Mutants of a nanobody designed against a DUF1918 protein

The target was a DUF1918 domain-containing protein from Micrococcaceae.

Target sequence: MPVDKNTVVHSCHELTAGDEIVARSMGSLVHRGRVAERVPDHGLFWIMDELSGGRRLLDMSDLEIVRVPSAAIPANTNTEQTAD

Starting nanobody, numbered sequentially rather than by an antibody scheme: QVQLVESGGGLVQAGGSLRLSCAASGYISSDYIMGWFRQAPGKEREGVAAMRLRRGSPLYADSVKGRFTISRDKGKNTVYLQMDSLKPEDTATYYCAAFGRSEGGYLEEHWGQGTQVTVSS

Backbone model:
Amino acid sequence: MPVDKNTVVHSCHELTAGDEIVARSMGSLVHRGRVAERVPDHGLFWIMDELSGGRRLLDMSDLEIVRVPSAAIPANTNTEQTAD
Amino acid sequence: QVQLVESGGGLVQAGGSLRLSCAASGYISSDYIMGWFRQAPGKEREGVAAMRLRRGSPLYADSVKGRFTISRDKGKNTVYLQMDSLKPEDTATYYCAAFGRSEGGYLEEHWGQGTQVTVSS
């Protein structure tokens, strides 16, 4: 069963390209997007920003990063061919 | 406008050393991050070394720890990458980068044009 809970990310090493994240600054959501390039040893990573469609460079030292679950993964996944 | 001027690339034998320099023109505040990235043909760009100009420990990619040293010139917005014990797998185009804060909570990026480092076996 895939994990479908939000997970606070404490290290850039915990991120994988394609992960969906939200970023908060002082409690406010400031970014949402899918992880692209990472520089884990520097705490830096790019996202493809959901609203603008452009790349944004984020610094984990400034932000609380939360990985959000992949949408639409049903609990029963034995059907491999998905209809429209 | 921030502009980055790189120098120091070239051809070197394995086991040798090179020192890259990157000077930033224009105003760069002390909360900028400056560093080096590299990209070999057919590979994704990877971070090599970076430091926050105000203060902070330098950070390095695992593949270069103990061989590469990033440093800065005191009182200037110039960073250096000392590359020792070079290996053929260090062959790449090396880019200087400077990252500054923006109002949107993301970093504005400034990149140099890149300098070629080629390590022959």

All structures were computed, so every effect on binding is a prediction rather than a measurement.

Were the binder to take on Gly105 to Asn in CDR3, the predicted result would be improved binding. Gly105 had offered only a backbone hydrogen bond to target His31. Asn kept that bond and added packing against target Val30, so the gain probably came from placing a side chain on surface that glycine left uncovered. This mutant became the running best.

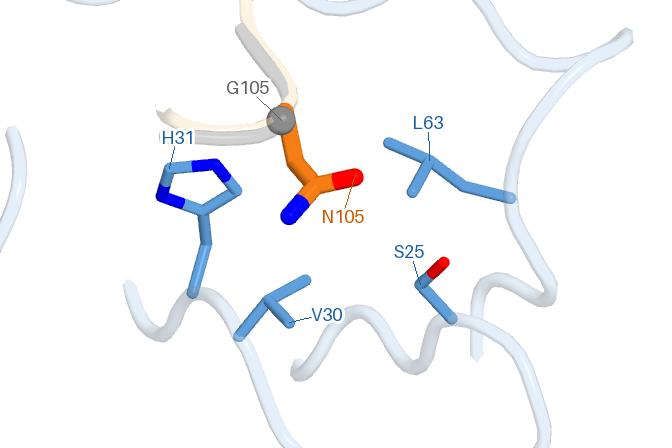
Gly105 to Asn, with the old side chain in gray, the new one in orange, and target Ser25, Val30, His31 and Leu63 in blue. These views use one predicted model apiece and draw its polar contacts as dashes; the text goes by what most predictions agree on, which may be fewer bonds.

With Leu107 to Val in CDR3, the modeled association with the target seemed to deteriorate sharply. Leu107 had paired its backbone with that of target Leu57 and packed against target Leu57 and Asp59. The mutant could not be placed reliably. Valine is shorter and branches nearer the backbone, so it may have been unable to reproduce that packing. Leu107 stayed.

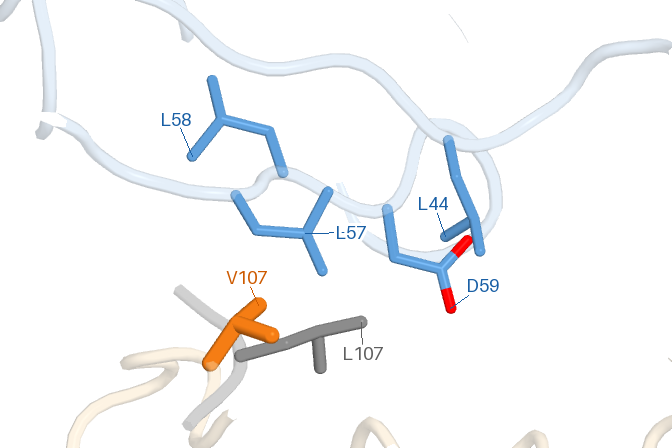
Leu107 to Val, overlaid on the earlier pose, with target Leu44, Leu57 and Asp59.

The Phe99 to Leu mutation in CDR3 severely compromised predicted affinity. The ring had rested against target Leu44, Trp46 and Leu57, and no convincing complex emerged without it. Leucine is also hydrophobic, which suggested that this patch needed the size or flat face of the ring. Phe99 was retained.

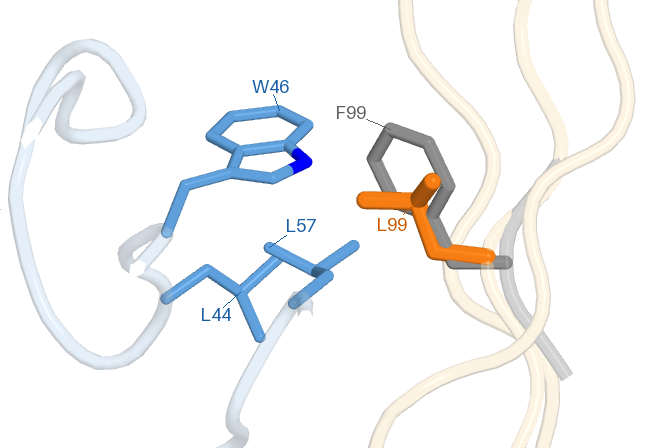
Phe99 to Leu, overlaid on the earlier pose, with target Leu44, Trp46 and Leu57.

The next mutant combined Ser29 to Asp in CDR1 with Ser57 to Thr and Leu59 to Ser in CDR2; predicted binding was enhanced. Binder positions 29 and 57 made no lasting target contact before or after. Leu59 had leaned on target Asp41, whereas Ser59 packed against target His42 and hydrogen-bonded to it through both backbone and side chain. A small hydroxyl plausibly suited this polar loop, although its contribution was not isolated. All three mutations entered the running best.

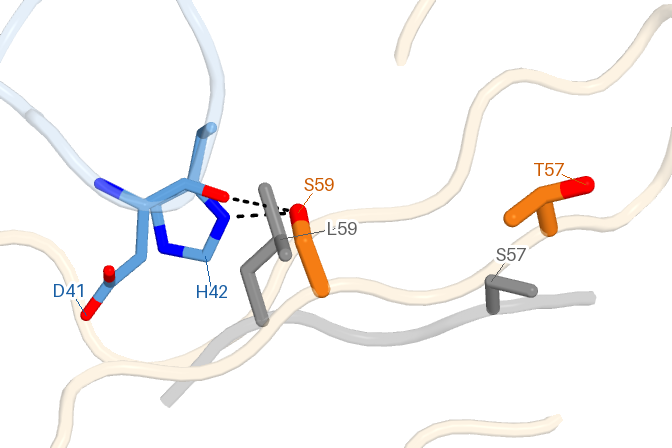
Leu59 to Ser and Ser57 to Thr, with target Asp41 and His42.

The computed annotation for Asn105 to Lys in CDR3 was strongly affinity-reducing. In the running best, Asn105 hydrogen-bonded to target Ser25 in addition to its contacts with target Val30 and His31. The lysine mutant found no dependable binding position. A long, positively charged side chain may have been hard to accommodate on this partly nonpolar surface, and Asn105 was kept.

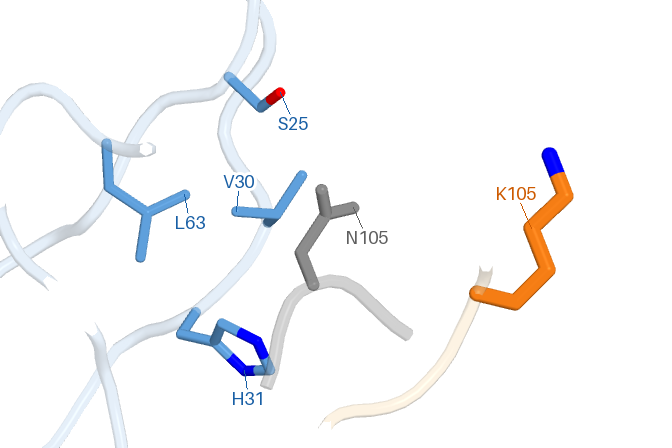
Asn105 to Lys, overlaid on the earlier pose, with target Ser25, Val30 and His31.

The model suggested that Arg101 to Asn, Tyr106 to Gln and Glu109 to Met, all in CDR3, left affinity far lower than before. Arg101 had formed salt bridges with target Asp59 and Asp62, and Tyr106 had lain against target His31 and Arg56. Glu109 had hydrogen-bonded to target Trp46 while touching both it and target Leu57. With both charges and the ring gone, the complex was poorly defined. No single mutation could be blamed, and none was kept.

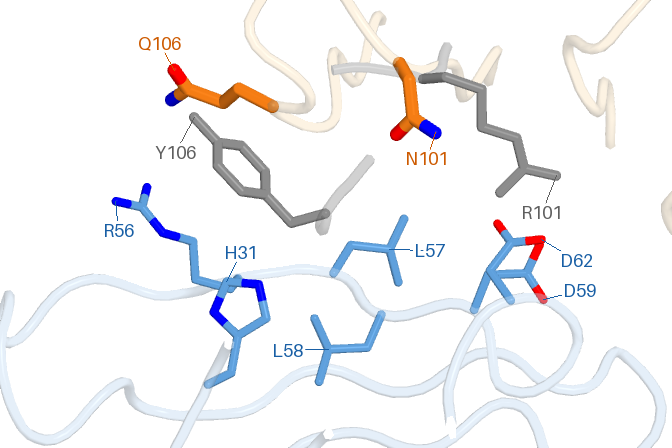
Tyr106 to Gln and Arg101 to Asn, overlaid on the earlier pose, with target His31, Arg56, Asp59 and Asp62.

Were the binder to adopt Leu107 to Tyr in CDR3, the expected result would be a large loss of binding. Tyrosine kept leucine's contacts, reached target Leu44 and hydrogen-bonded to target Asp59. Elsewhere, binder Phe37 lost its packing with target Val39, and binder Ala50 and Ser59 lost theirs with target His42, while Ser59 picked up target Pro40 and Asp41. The larger ring may have shifted the binder, gaining local contacts at the expense of the wider fit. Leu107 stayed.

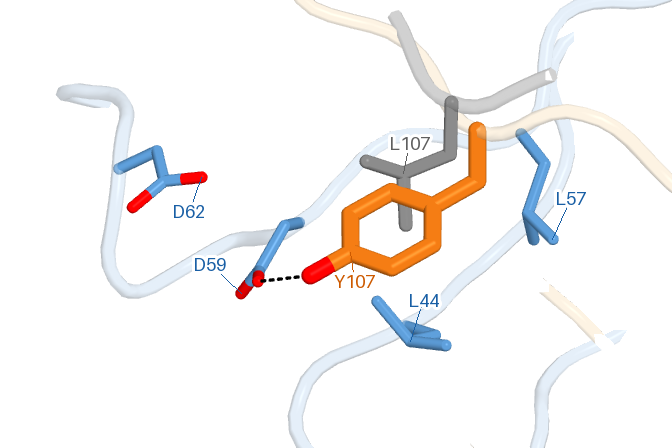
Leu107 to Tyr, with target Leu44, Leu57, Asp59 and Asp62.

With Met34 to Leu in CDR1 and Ser102 to Thr in CDR3, the predicted association seemed to improve. Neither position touched the target consistently in either form. Binder Phe37 even lost its packing against target Trp46, and binder Asn105 its hydrogen bond to target Ser25, so the contacts did not explain the gain. Both mutations were carried into the running best.

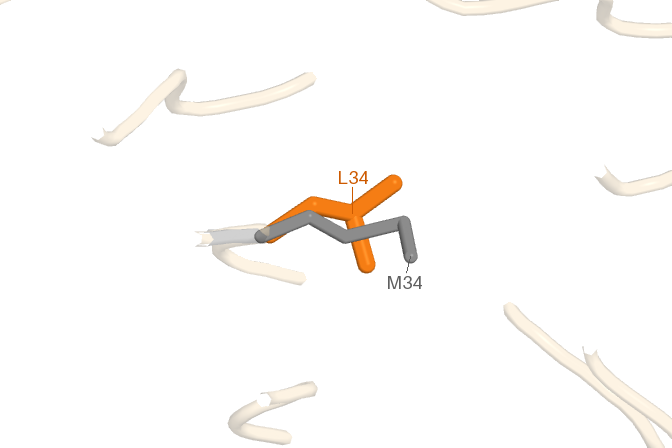
Met34 to Leu, with no target residue near enough to be drawn.

Together, Ala50 to His in CDR2 and Tyr106 to Asp and Leu107 to Ser in CDR3 greatly compromised predicted affinity. Ala50 had sat against target His42, while Tyr106 and Leu107 had covered target His31, Arg56, Leu57 and Asp59. No trustworthy arrangement was found for the mutant. Replacing two large packing side chains with small polar ones was a likely cause, though crowding at position 50 was also possible. The running best was unchanged.

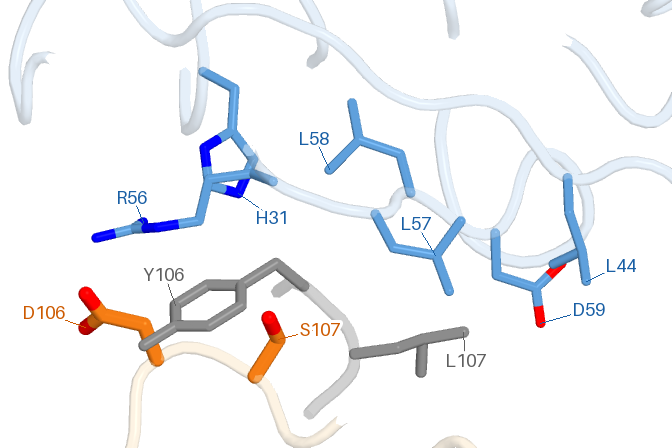
Tyr106 to Asp and Leu107 to Ser, overlaid on the earlier pose, with target His31, Arg56, Leu57 and Asp59.

Another mutant reverted Ser59 to Leu in CDR2 and Asn105 to Gly in CDR3; computed binding was diminished. Leu59 rested on target His42 but lacked serine's hydrogen bond to it. Gly105 held the backbone bond to target His31 but gave up the packing against target Val30. This supported the value of Ser59 and Asn105 as a pair without separating their effects, and both were retained.

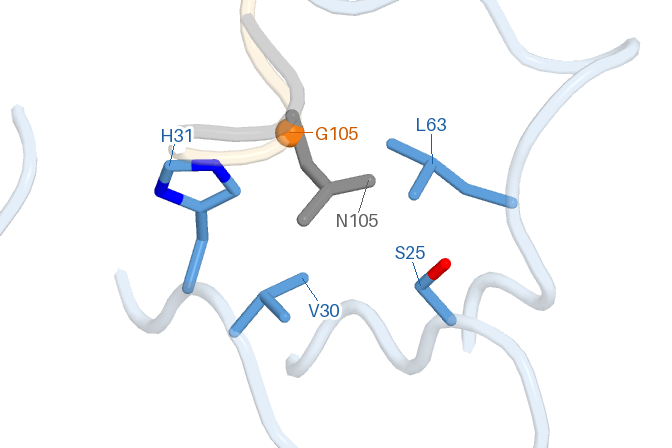
Asn105 to Gly, with target Ser25, Val30, His31 and Leu63.

For Phe99 to Ile, Arg101 to Tyr and Asn105 to Gln in CDR3, the predicted effect was strongly affinity-reducing. These mutations removed the ring lying on target Leu44 and Leu57, took away the charge facing target Asp59 and Asp62, and lengthened the amide beside target Val30. The binder's placement became uncertain. The earlier Phe99 to Leu result suggested that losing the ring might have been enough, but the other mutations could have contributed. All were dropped.

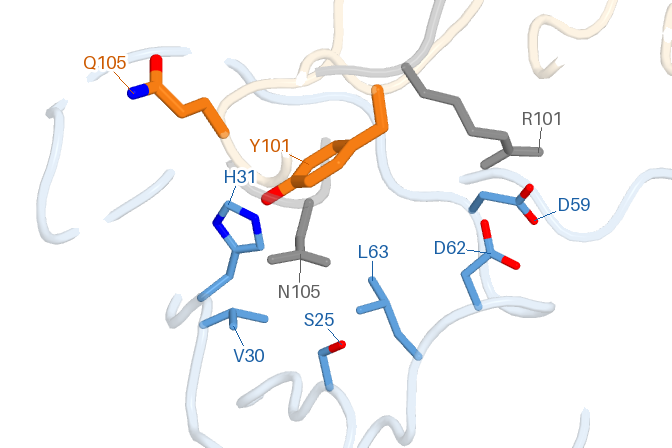
Arg101 to Tyr and Asn105 to Gln, overlaid on the earlier pose, with target Val30, His31, Asp59 and Asp62.

The model indicated that Arg52 to Asn and Ser59 to Tyr in CDR2, with Gly104 to Thr in CDR3, left affinity much lower. Arg52 had formed a salt bridge with target Asp59 and a hydrogen bond to the backbone of target His42, whereas Asn52 only grazed that aspartate. Tyr59 traded a hydrogen bond to target His42 for packing, and Thr104 kept the backbone bond to target His31. New hydrogen bonds joined the backbone of binder Asp62 to target Asp41 and binder Asn105 to target Ser25, but the polar contacts lost from CDR2 probably mattered more. The mutant was set aside.

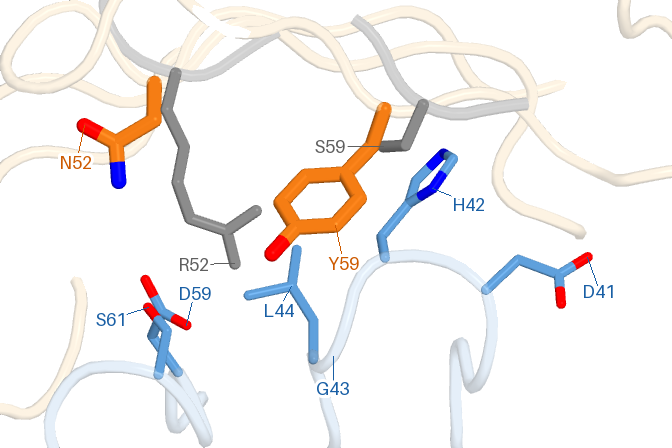
Arg52 to Asn and Ser59 to Tyr, with target Asp41, His42, Asp59 and Ser61.

Were the binder to carry Arg55 to Asp and Ser59 to Leu in CDR2, plus Asn105 to Gly in CDR3, the predicted result would be a severe loss of binding. No reliable complex emerged, although binder Arg55 had made no persistent target contact. The two reversions alone had cost less, which pointed to an added penalty from Asp55. The contacts did not account for it, but repulsion from the acidic target site was one possibility. The running best stood.

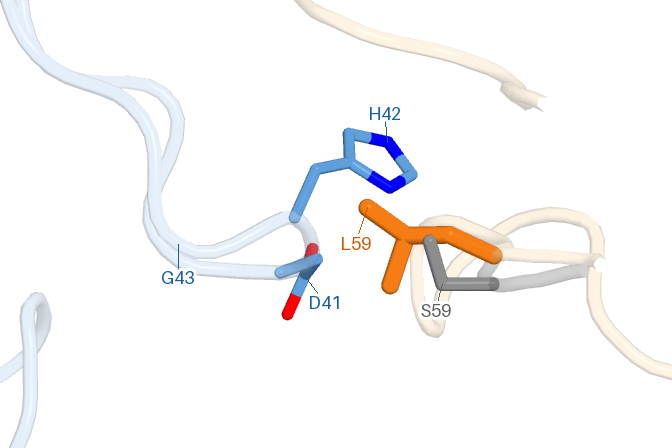
Ser59 to Leu, overlaid on the earlier pose, with target Asp41, His42 and Gly43.

With Ala50 to Gln in CDR2, the computed association seemed to deteriorate. Glutamine kept alanine's packing against target His42 and added a hydrogen bond to it, while binder Phe37 regained target Trp46 and binder Asn105 regained target Ser25. These gains left the decline unexplained, though fitting a longer polar side chain here may have carried a cost. Ala50 was kept.

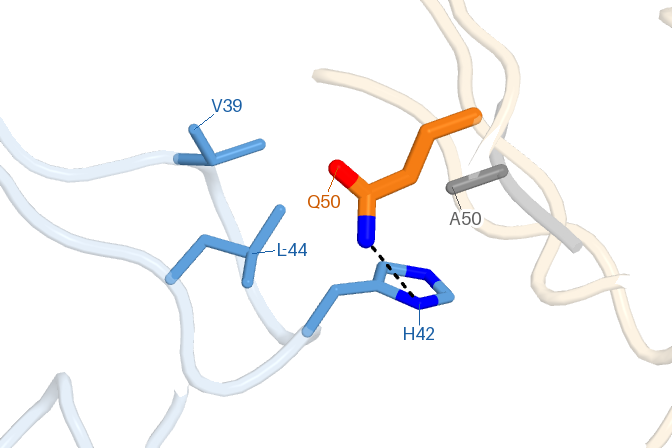
Ala50 to Gln, with target Val39, His42 and Leu44.

The Asn105 to Tyr mutation in CDR3 spared predicted affinity, leaving it about the same. Tyrosine preserved the backbone bond to target His31 and spread its packing from target Val30 to Ser25 and Leu63. The site apparently had room for a large neutral side chain, but the extra contact brought no clear benefit. Asn105 remained in the running best.

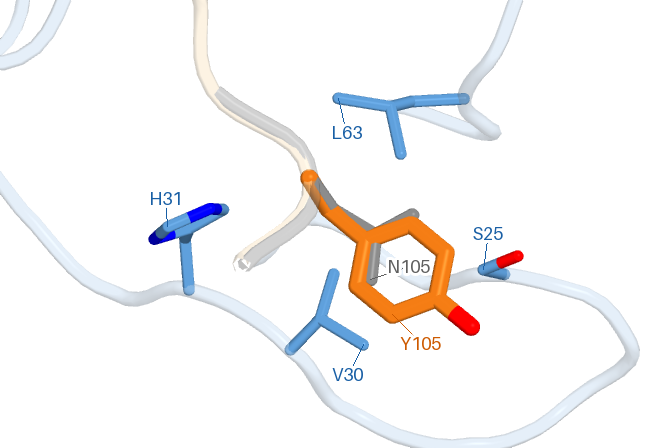
Asn105 to Tyr, with target Ser25, Val30, His31 and Leu63.

According to the model, Arg52 to Thr in CDR2, with Arg101 to Asn and Tyr106 to Asp in CDR3, left affinity far below that of the running best. Both arginines had paired with target Asp59, Arg101 also with target Asp62, and Tyr106 had rested on target His31 and Arg56. The mutant settled into no clear position. Removing two positive charges and adding a negative one probably spoiled the match to the acidic patch, though lost ring packing could also have mattered. None was carried forward.

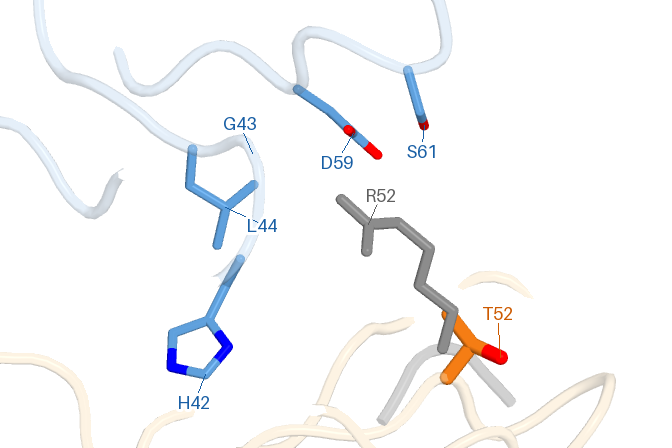
Arg52 to Thr, overlaid on the earlier pose, with target His42, Asp59 and Ser61.

The best design overall carried Ser29 to Asp, Met34 to Leu, Ser57 to Thr, Leu59 to Ser, Ser102 to Thr and Gly105 to Asn. It was predicted to bind far better than the starting nanobody, and its interface was modeled with confidence.

Final sequence: QVQLVESGGGLVQAGGSLRLSCAASGYIDSDYILGWFRQAPGKEREGVAAMRLRRGTPSYADSVKGRFTISRDKGKNTVYLQMDSLKPEDTATYYCAAFGRTEGNYLEEHWGQGTQVTVSS

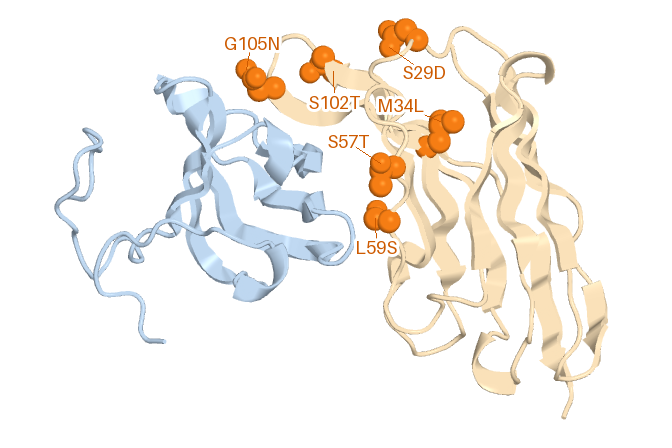
The whole final complex, with the target in pale blue, the binder in pale orange and the side chains that differ from the start as orange spheres.

The predictions favored a closely fitted hydrophobic center in CDR3, with an aromatic Phe99 on target Leu44 and Leu57, and Leu107 paired backbone to backbone with target Leu57. They also favored positive Arg52 and Arg101 facing the acidic patch at target Asp59 and Asp62, and the ring of Tyr106 on target His31 and Arg56, although these three were changed only in combinations. Binder Phe37, Arg45, Glu109 and Trp111 extended the interface over target Glu37, Val39 and Trp46.

Beside target His42, the predictions preferred small binder residues, Ala50 and a hydrogen-bonding Ser59. At binder position 105 they favored a neutral side chain able to reach target Val30, with Asn and Tyr about equal. They disfavored Lys at 105, Leu at 99, Gln at 50, either the smaller Val or the larger Tyr at 107, and combinations that removed the interface arginines. Added contacts alone did not ensure better predicted binding.